Target, an HPF/RaiA family ribosome-associated protein from an Acidobacteriota bacterium: MRMVIGQSTGWPPGSADLIRTRLEFALGRFAGRVRSLRVSCTDVNGARGGVDKRCLISIRLTRSHRVIVIDDVDADHAIAIDRAAHRAARAVARAVEWEHDWRVTPR

Starting nanobody, numbered sequentially rather than by an antibody scheme: QVQLQESGGGLVQAGGSLRLSCVASGRGFDLDLHVWFRQAPGKERKFVAAIEGGGTSYAESVKGRFTISRDNAKNTVHLQMNSLKPEDTAVYYCHSFNDSTPGAYWGKGTQVTVSS

This is the structural model for those sequences.
Amino acid sequence: MRMVIGQSTGWPPGSADLIRTRLEFALGRFAGRVRSLRVSCTDVNGARGGVDKRCLISIRLTRSHRVIVIDDVDADHAIAIDRAAHRAARAVARAVEWEHDWRVTPR
Amino acid sequence: QVQLQESGGGLVQAGGSLRLSCVASGRGFDLDLHVWFRQAPGKERKFVAAIEGGGTSYAESVKGRFTISRDNAKNTVHLQMNSLKPEDTAVYYCHSFNDSTPGAYWGKGTQVTVSS
């Protein structure tokens, strides 16, 4: 599972390691189904005037040309990362289920 | 060093079509991932479509109506928007990622308004 992580200078040191750890944990069971992860960690203007942290994750699956994009924003960088990783795992799980046609009912 | 610029927005009636463009400029730069987002008034910026290599992805609300494509020779990404609905009204932003010098880039946005 290939990861490319970019972060702006406004993110705390070690954010790339945190992201890698969270994504490996969240997506480890799908490692054979995920070709690549691209992570963009940026600062954006907060809705209430502060600085928010945006964690954008692009996921490319191994068997299809599908790209899944998760975009998560929070004032706290760790929350943005954790929630983005959880959402990424859910999106990959649904995509894997769709490919296996889990809706087939046994008799 | 990379700049993204959107164009092609405007006012269109429901059922109409628009084609957005996002042109990338900058030296020594290869863009690997391209994403369109949109932001309606008072709403969060939401995913619309993405392209990487030959692989595409779409938000459910636009599948079958919107098509993302890339012209590598011109460093341009397009979003063909057909069968437009009033709920498609938003500022549309392009976003790109460079794998070699990891980083994300954003355009300034282009307004799309779909009237009833």
């Amino acid at each position: 599972m290939r990861m490319v992580i970019g972060q702006s200078t406004g993110w705390p040191p070690g954010s790339a390691d945190l992201i890698r750890t969270r994504l490996e944990f969240a997506l480890g069971r799908f490692a054979g189904r995920v070709r690549s992860l691209r992570v963009s960690c940026t600062d954006v203007n907060g809705a209430r005037g502060g600085v928010d942290k945006r964690c954008l994750i692009s996921i490319r699956l191994t068997r299809s040309h599908r790209v899944i994009v998760i975009d998560d924003v929070d004032a706290d960088h760790a929350i943005a990362i954790d929630r983005a990783a959880h959402r990424a795992a859910r999106a990959v799980a649904r995509a894997v289920e769709w490919e296996h046609d889990w809706r087939v009912t046994p008799r | 060093q990379v700049q993204l610029q959107e164009s092609g927005g405007g006012l269109v009636q429901a059922g109409g079509s628009l084609r957005l463009s996002c042109v990338a400029s900058g030296r020594g730069f290869d863009l690997d991932l391209h994403v369109w987002f949109r932001q309606a008034p008072g709403k969060e910026r939401k995913f619309v479509a993405a392209i990487e290599g030959g692989g595409t992805s779409y938000a459910e609300s636009v599948k079958g109506r919107f098509t993302i494509s890339r012209d590598n020779a011109k460093n341009t990404v397009h979003l063909q928007m057909n069968s437009l609905k009033p709920e498609d009204t938003a500022v549309y932003y392009c976003h790109s990622f460079n794998d070699s010098t990891p980083g994300a880039y954003w355009g300034k946005g282009t307004q799309v308004t779909v009237s009833s």

The site lay across the target's strands and neighboring loops. It mixed hydrophobic residues (V4, L56, V67, V69), small polar ones (S36, S40, S58) and arginines (R2, R38, R60). The nanobody met it with all three CDRs and framework residues F37 and F47. Every structure and outcome here reflects a prediction model's reading of the interface, not an experiment.

## Round 1: D99Y

In the binder's CDR3, D99 packed against target R38 and formed a salt bridge with it. With D99Y, predicted binding was far weaker. No reliable pose emerged, plausibly because a bulky, neutral ring could not replace the charge pairing.

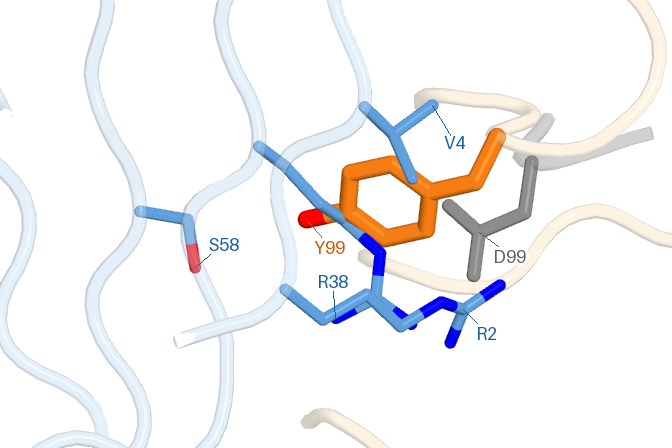
D99Y laid onto the parent's pose near target R2, V4, R38 and S58, with the old side chain gray, the new one orange and target residues blue. Dashes in these pictures mark polar contacts in a single prediction; the text counts only contacts that most of the models share.

## Round 2: G55A/P102A

Binder G55, in CDR2, grazed target H65 and V67, while P102, in CDR3, packed on target V4. Computed binding went up, and this variant became the parent. A55 settled against target R60, H65 and R66, whereas A102 only brushed V4 through Q7. The added methyl at 55 may have filled a gap, though neither mutation was tested alone.

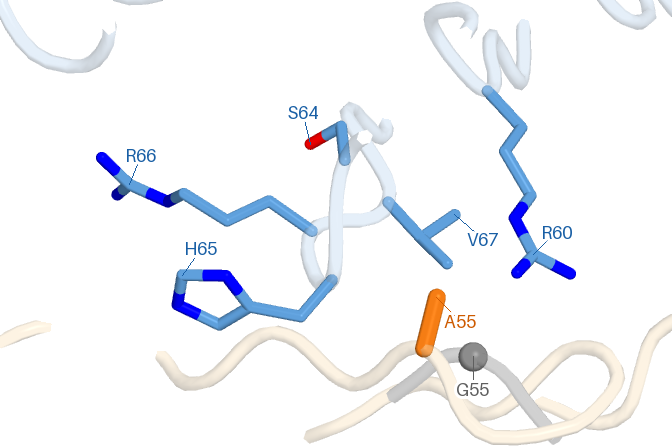
G55A beside target R60, S64, H65, R66 and V67.

## Round 3: D32N/D99Q

Binder D32, in CDR1, lightly touched target R38, the salt-bridge partner of D99. Replacing both with amides sent computed binding sharply down. The model found no convincing pose, perhaps because two negative charges had vanished from beside an arginine.

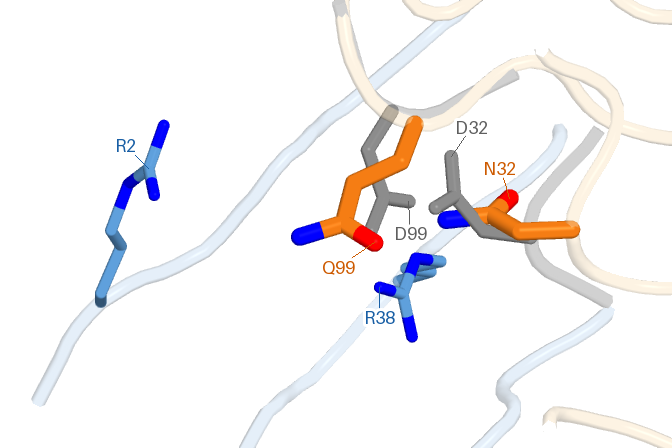
D32N/D99Q with target R2 and R38.

## Round 4: G53S/D99T

This pair changed binder G53, a CDR2 residue skimming target R60, along with D99 at target R38. Predicted binding was much weaker, and the pose uncertain. The lost charge at 99 was again the likely cause, although S53 may have contributed.

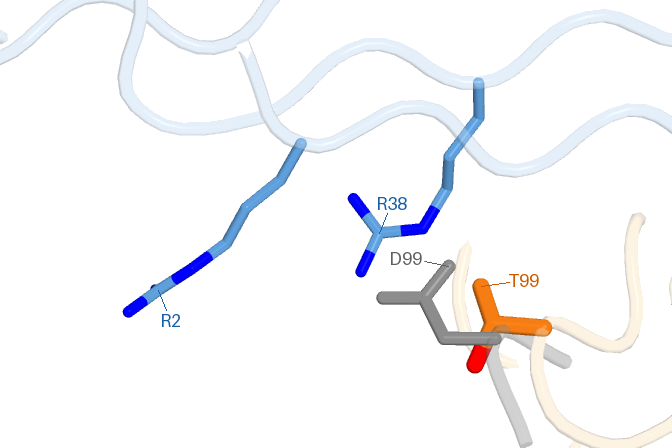
D99T near target R2 and R38.

## Round 5: A102F

Binder A102 sat loosely against target V4, I5, G6 and Q7. Phenylalanine there drove computed binding far down. No dependable pose remained, suggesting room for proline or alanine but not for a large aromatic ring.

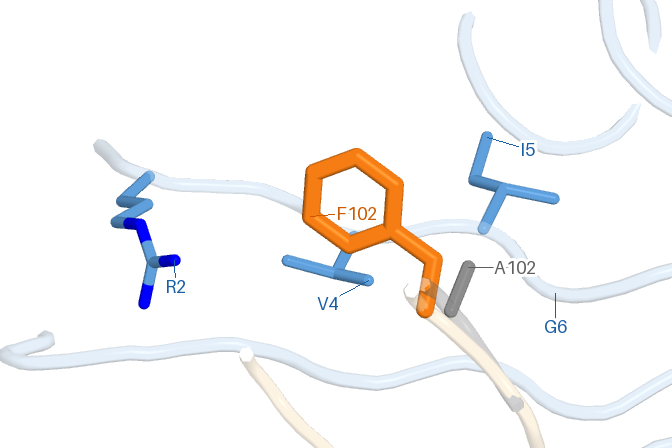
A102F next to target R2, V4, I5 and G6.

## Round 6: L33F/E52Y

Binder L33, in CDR1, packed on target R38. E52, in CDR2, salt-bridged that arginine, packed on it and R60, and hydrogen-bonded to target S36 and, through the backbone, R60. The variant's predicted binding was far weaker. It had no trustworthy pose; two new rings may have crowded R38.

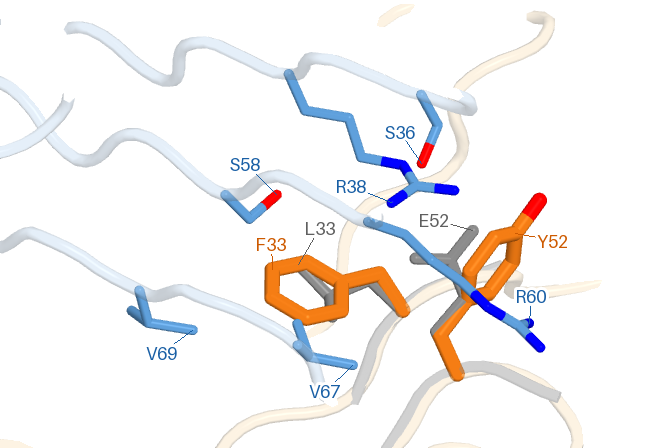
L33F/E52Y laid onto the parent's pose among target S36, R38, S58, R60, V67 and V69.

## Round 7: E52R/A55L

Binder E52 lay against target R38 and R60, and A55 against R60, H65 and R66. Computed binding dropped steeply. The nanobody adopted a different pose, with both new residues on target F25. Repulsion between arginines, or leucine's bulk, could have displaced it.

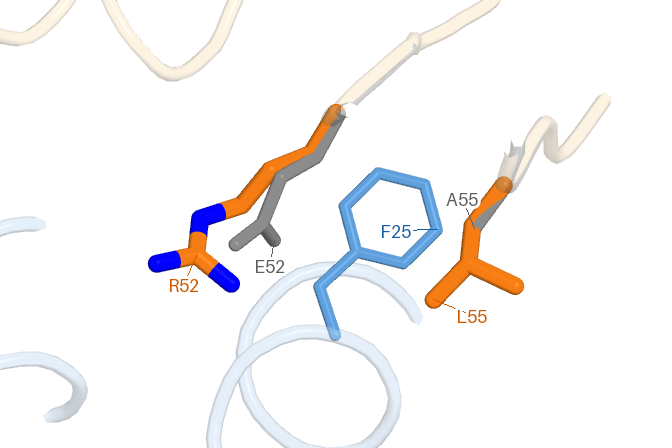
E52R/A55L at target F25, with the parent laid onto the variant's pose.

## Round 8: D99E/G103E

In CDR3, binder D99 paired with target R38, and G103 made no lasting contact. With glutamate at both, predicted binding was much weaker. E99 still bridged to target R38 and also reached R2, while E103 found no partner. Binder E52 lost its S36 hydrogen bond and R60 packing. Keeping the charge was not enough; the longer side chain or the lost glycine may have shifted the fit.

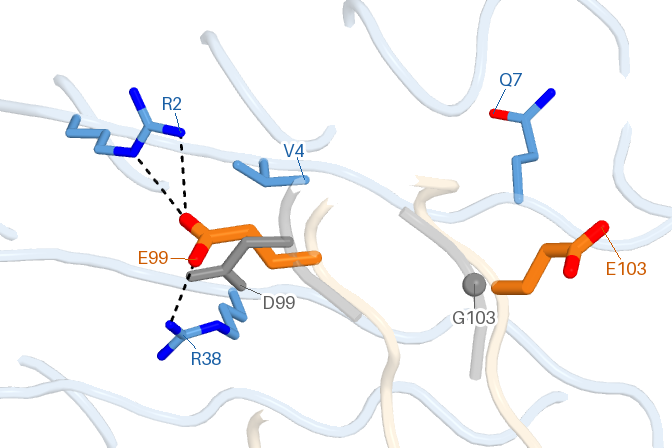
D99E/G103E with target R2, V4, Q7 and R38.

## Round 9: S57N/F97W

Binder S57, in CDR2, packed on target V67 and hydrogen-bonded to its backbone. F97, in CDR3, rested on target V4, R38 and S40. Computed binding went down substantially. N57 kept serine's contacts and W97 added target V39, but binder E52 lost its bond to S36. The larger side chains possibly strained the interface.

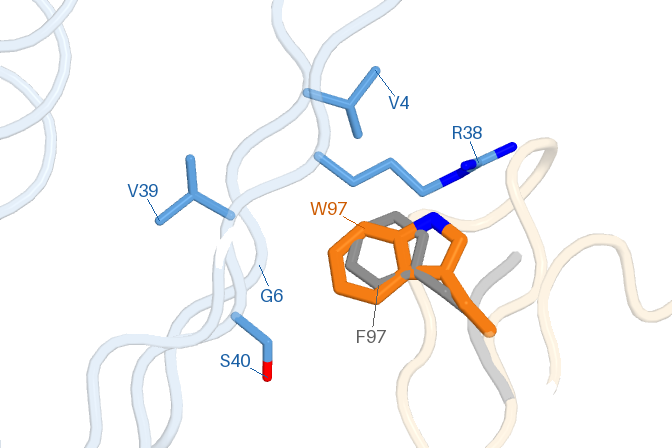
F97W against target V4, G6, R38, V39 and S40.

## Round 10: G54R/F97N

Binder G54, in CDR2, brushed target R60 and H65, while F97 covered V4, R38 and S40. Predicted binding became far weaker. N97 traded that packing for a hydrogen bond to the backbone of target V39, and the new arginine merely grazed H65. Lost hydrophobic cover, or positive charge near target R60, probably outweighed contacts gained elsewhere.

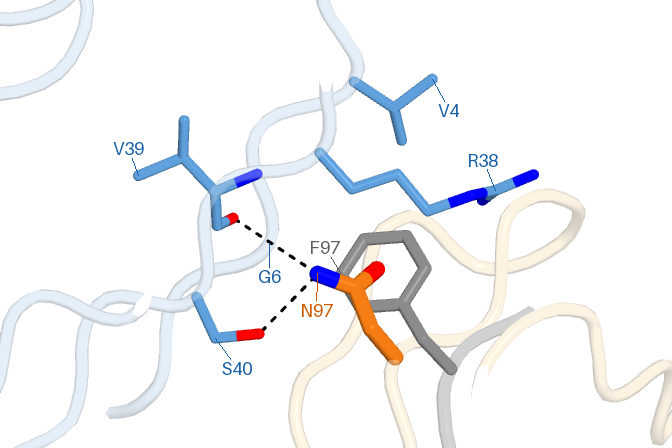
F97N beside target V4, G6, R38, V39 and S40.

## Round 11: A104M

Binder A104, in CDR3, hardly reached target S40. Methionine left computed binding essentially unchanged, so the parent stayed. M104 spread over target G6, Q7, S40, C41 and T42, while binder F37 shifted from target D71 to R54. The contacts did not explain why the extra packing brought no gain.

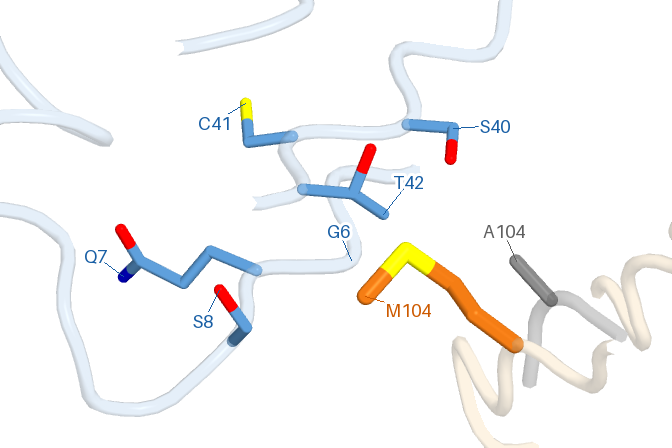
A104M among target G6, Q7, S8, S40, C41 and T42.

## Round 12: S57G/F97L

Binder S57 held the backbone of target V67, and F97 lay on V4, R38 and S40. Predicted binding was stronger, and both mutations were carried forward. G57 only skimmed V67, and L97 packed on R38 alone. However, binder H95 now packed on and hydrogen-bonded to target S40, and binder R45 no longer sat close to the like-charged target R54. Smaller side chains may have let the surfaces settle together, though the credit could not be divided.

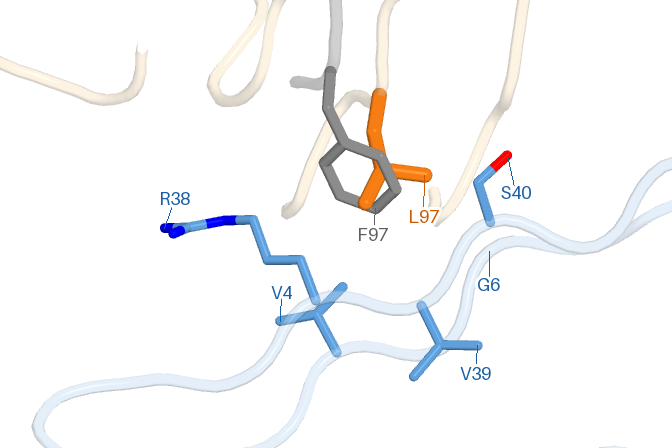
F97L with target V4, G6, R38, V39 and S40.

## Round 13: E52Y/G54W

Binder E52 engaged target S36, R38 and R60, while G54 just touched H65. Computed binding held about level, and the parent was kept. Y52 hydrogen-bonded to target S36, R38 and the L37 backbone, and its packing extended to S58, R60 and V67; W54 still only grazed H65. These contacts apparently offset the lost salt bridge, so round 6 may have reflected L33F or the earlier parent.

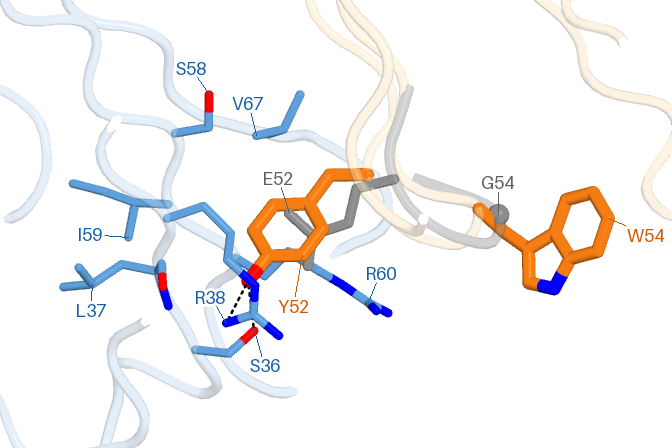
E52Y/G54W with target S36, L37, R38, S58, I59, R60 and V67.

## Round 14: A104M

In the current parent, binder A104 lightly contacted target Q7 and S40. Computed binding went up, making this the new parent. M104 covered the same patch as in round 11 plus target S8, and binder L97 gained packing on V4. Since the parents differed only by S57G/F97L, the benefit seemed to depend on that pair, perhaps through room freed at 97.

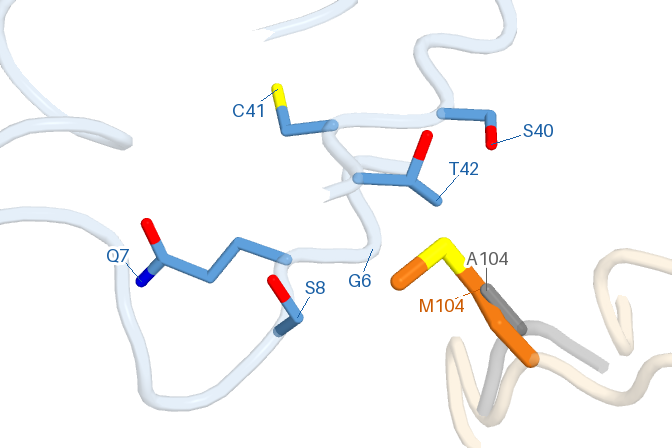
A104M alongside target G6, Q7, S8, S40, C41 and T42.

## Round 15: A50P/G57D

In CDR2, binder A50 and G57 made glancing contact with target V69 and V67, respectively. Predicted binding was far weaker. Yet P50 packed on both valines, and D57 packed on V67 and salt-bridged target R66. These gains left the result unexplained, though proline may have distorted the binder's strand.

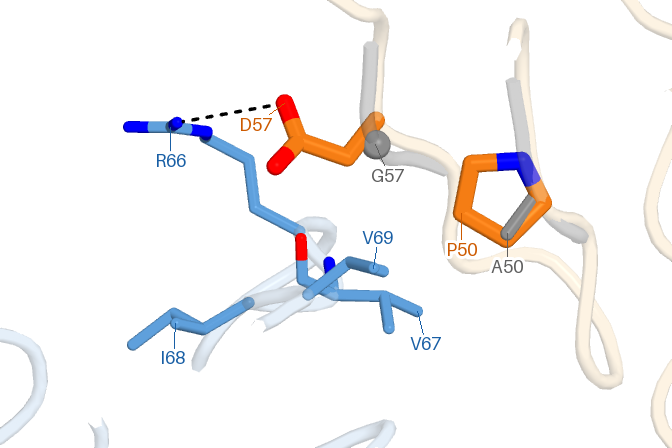
A50P/G57D near target R66, V67, I68 and V69.

## Round 16: L31K

Binder L31, in CDR1, was only marginally in touch with target R38. Lysine made little difference to computed binding and was not kept. K31 formed a backbone hydrogen bond to R38, but its side chain probably mattered little at this edge.

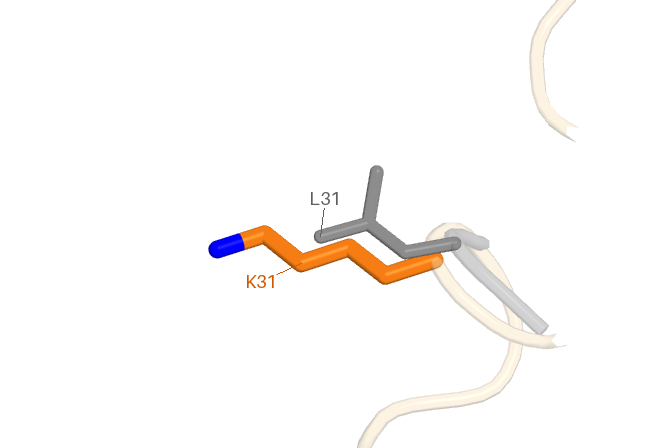
L31K, with no target residue close enough to be drawn.

## Round 17: L33M

Binder L33 packed on target R38 and S58. Predicted binding stayed about the same, and the parent remained. M33 kept R38 and exchanged S58 for target L56, suggesting that either aliphatic side chain could serve.

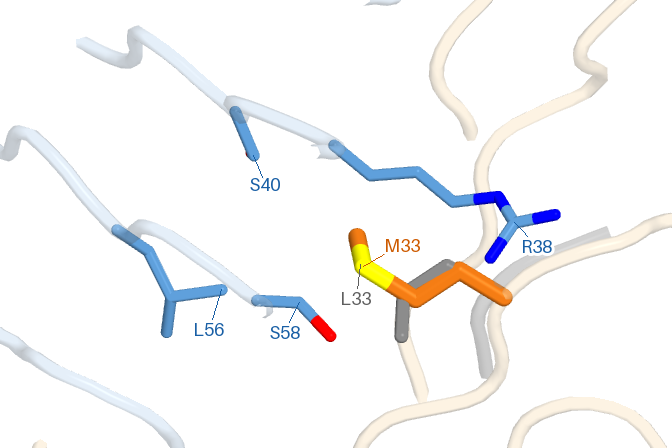
L33M with target R38, S40, L56 and S58.

## Round 18: L31P/G53E

Binder L31 and G53 sat at the fringes of target R38 and R60, respectively. Computed binding barely moved, so neither mutation was retained. P31 lost steady contact, while E53 salt-bridged both arginines. Binder E52 gave up its hold on target S36 and R60, so the neighboring glutamates may have competed.

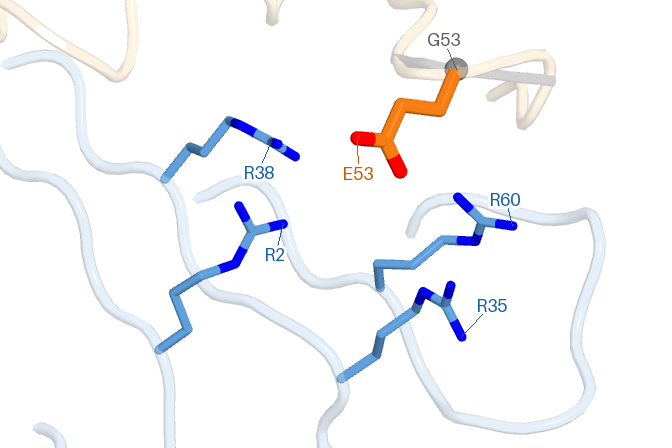
G53E near target R2, R35, R38 and R60.

## What the predictions favored

The best design came from round 14 and carried G55A/S57G/F97L/P102A/A104M. Its interface was confidently modelled, and its predicted binding was far stronger than the start's.

Final nanobody: QVQLQESGGGLVQAGGSLRLSCVASGRGFDLDLHVWFRQAPGKERKFVAAIEGGATGYAESVKGRFTISRDNAKNTVHLQMNSLKPEDTAVYYCHSLNDSTAGMYWGKGTQVTVSS

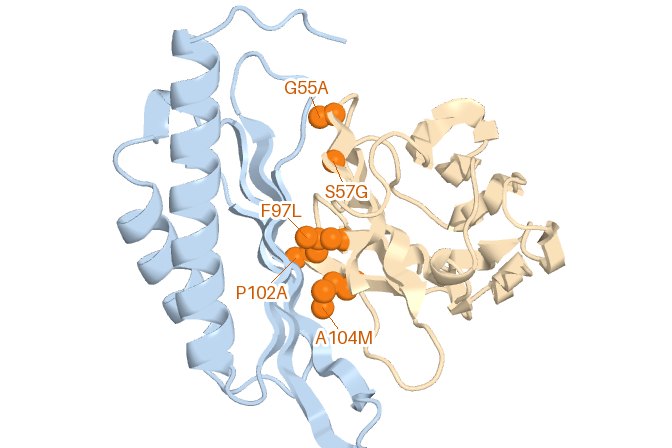
The final complex, with the target pale blue, the binder pale orange and side chains differing from the start as orange spheres.

The predictions favored surrounding target R38 with acidic and aliphatic side chains. Binder D99 paired with target R2 and R38, and every variant replacing it had much weaker predicted binding. Position 52 suited glutamate or, in one setting, tyrosine. Leucine served at 97, and leucine or methionine at 33.

Around that center, the model preferred small residues at binder 55, 57 and 102 and, once S57G/F97L was present, methionine at 104 over target G6–S8 and S40–T42. Binder F37 and F47 covered target L56 and V69, while H95 hydrogen-bonded to S40.

The predictions argued against replacing D99 or placing a large ring at 102. Less certainly, because the mutations came in pairs, they disfavored arginine at 52 or 54, phenylalanine at 33, proline at 50, and tryptophan or asparagine at 97. Extra salt bridges alone were no guarantee of stronger predicted binding.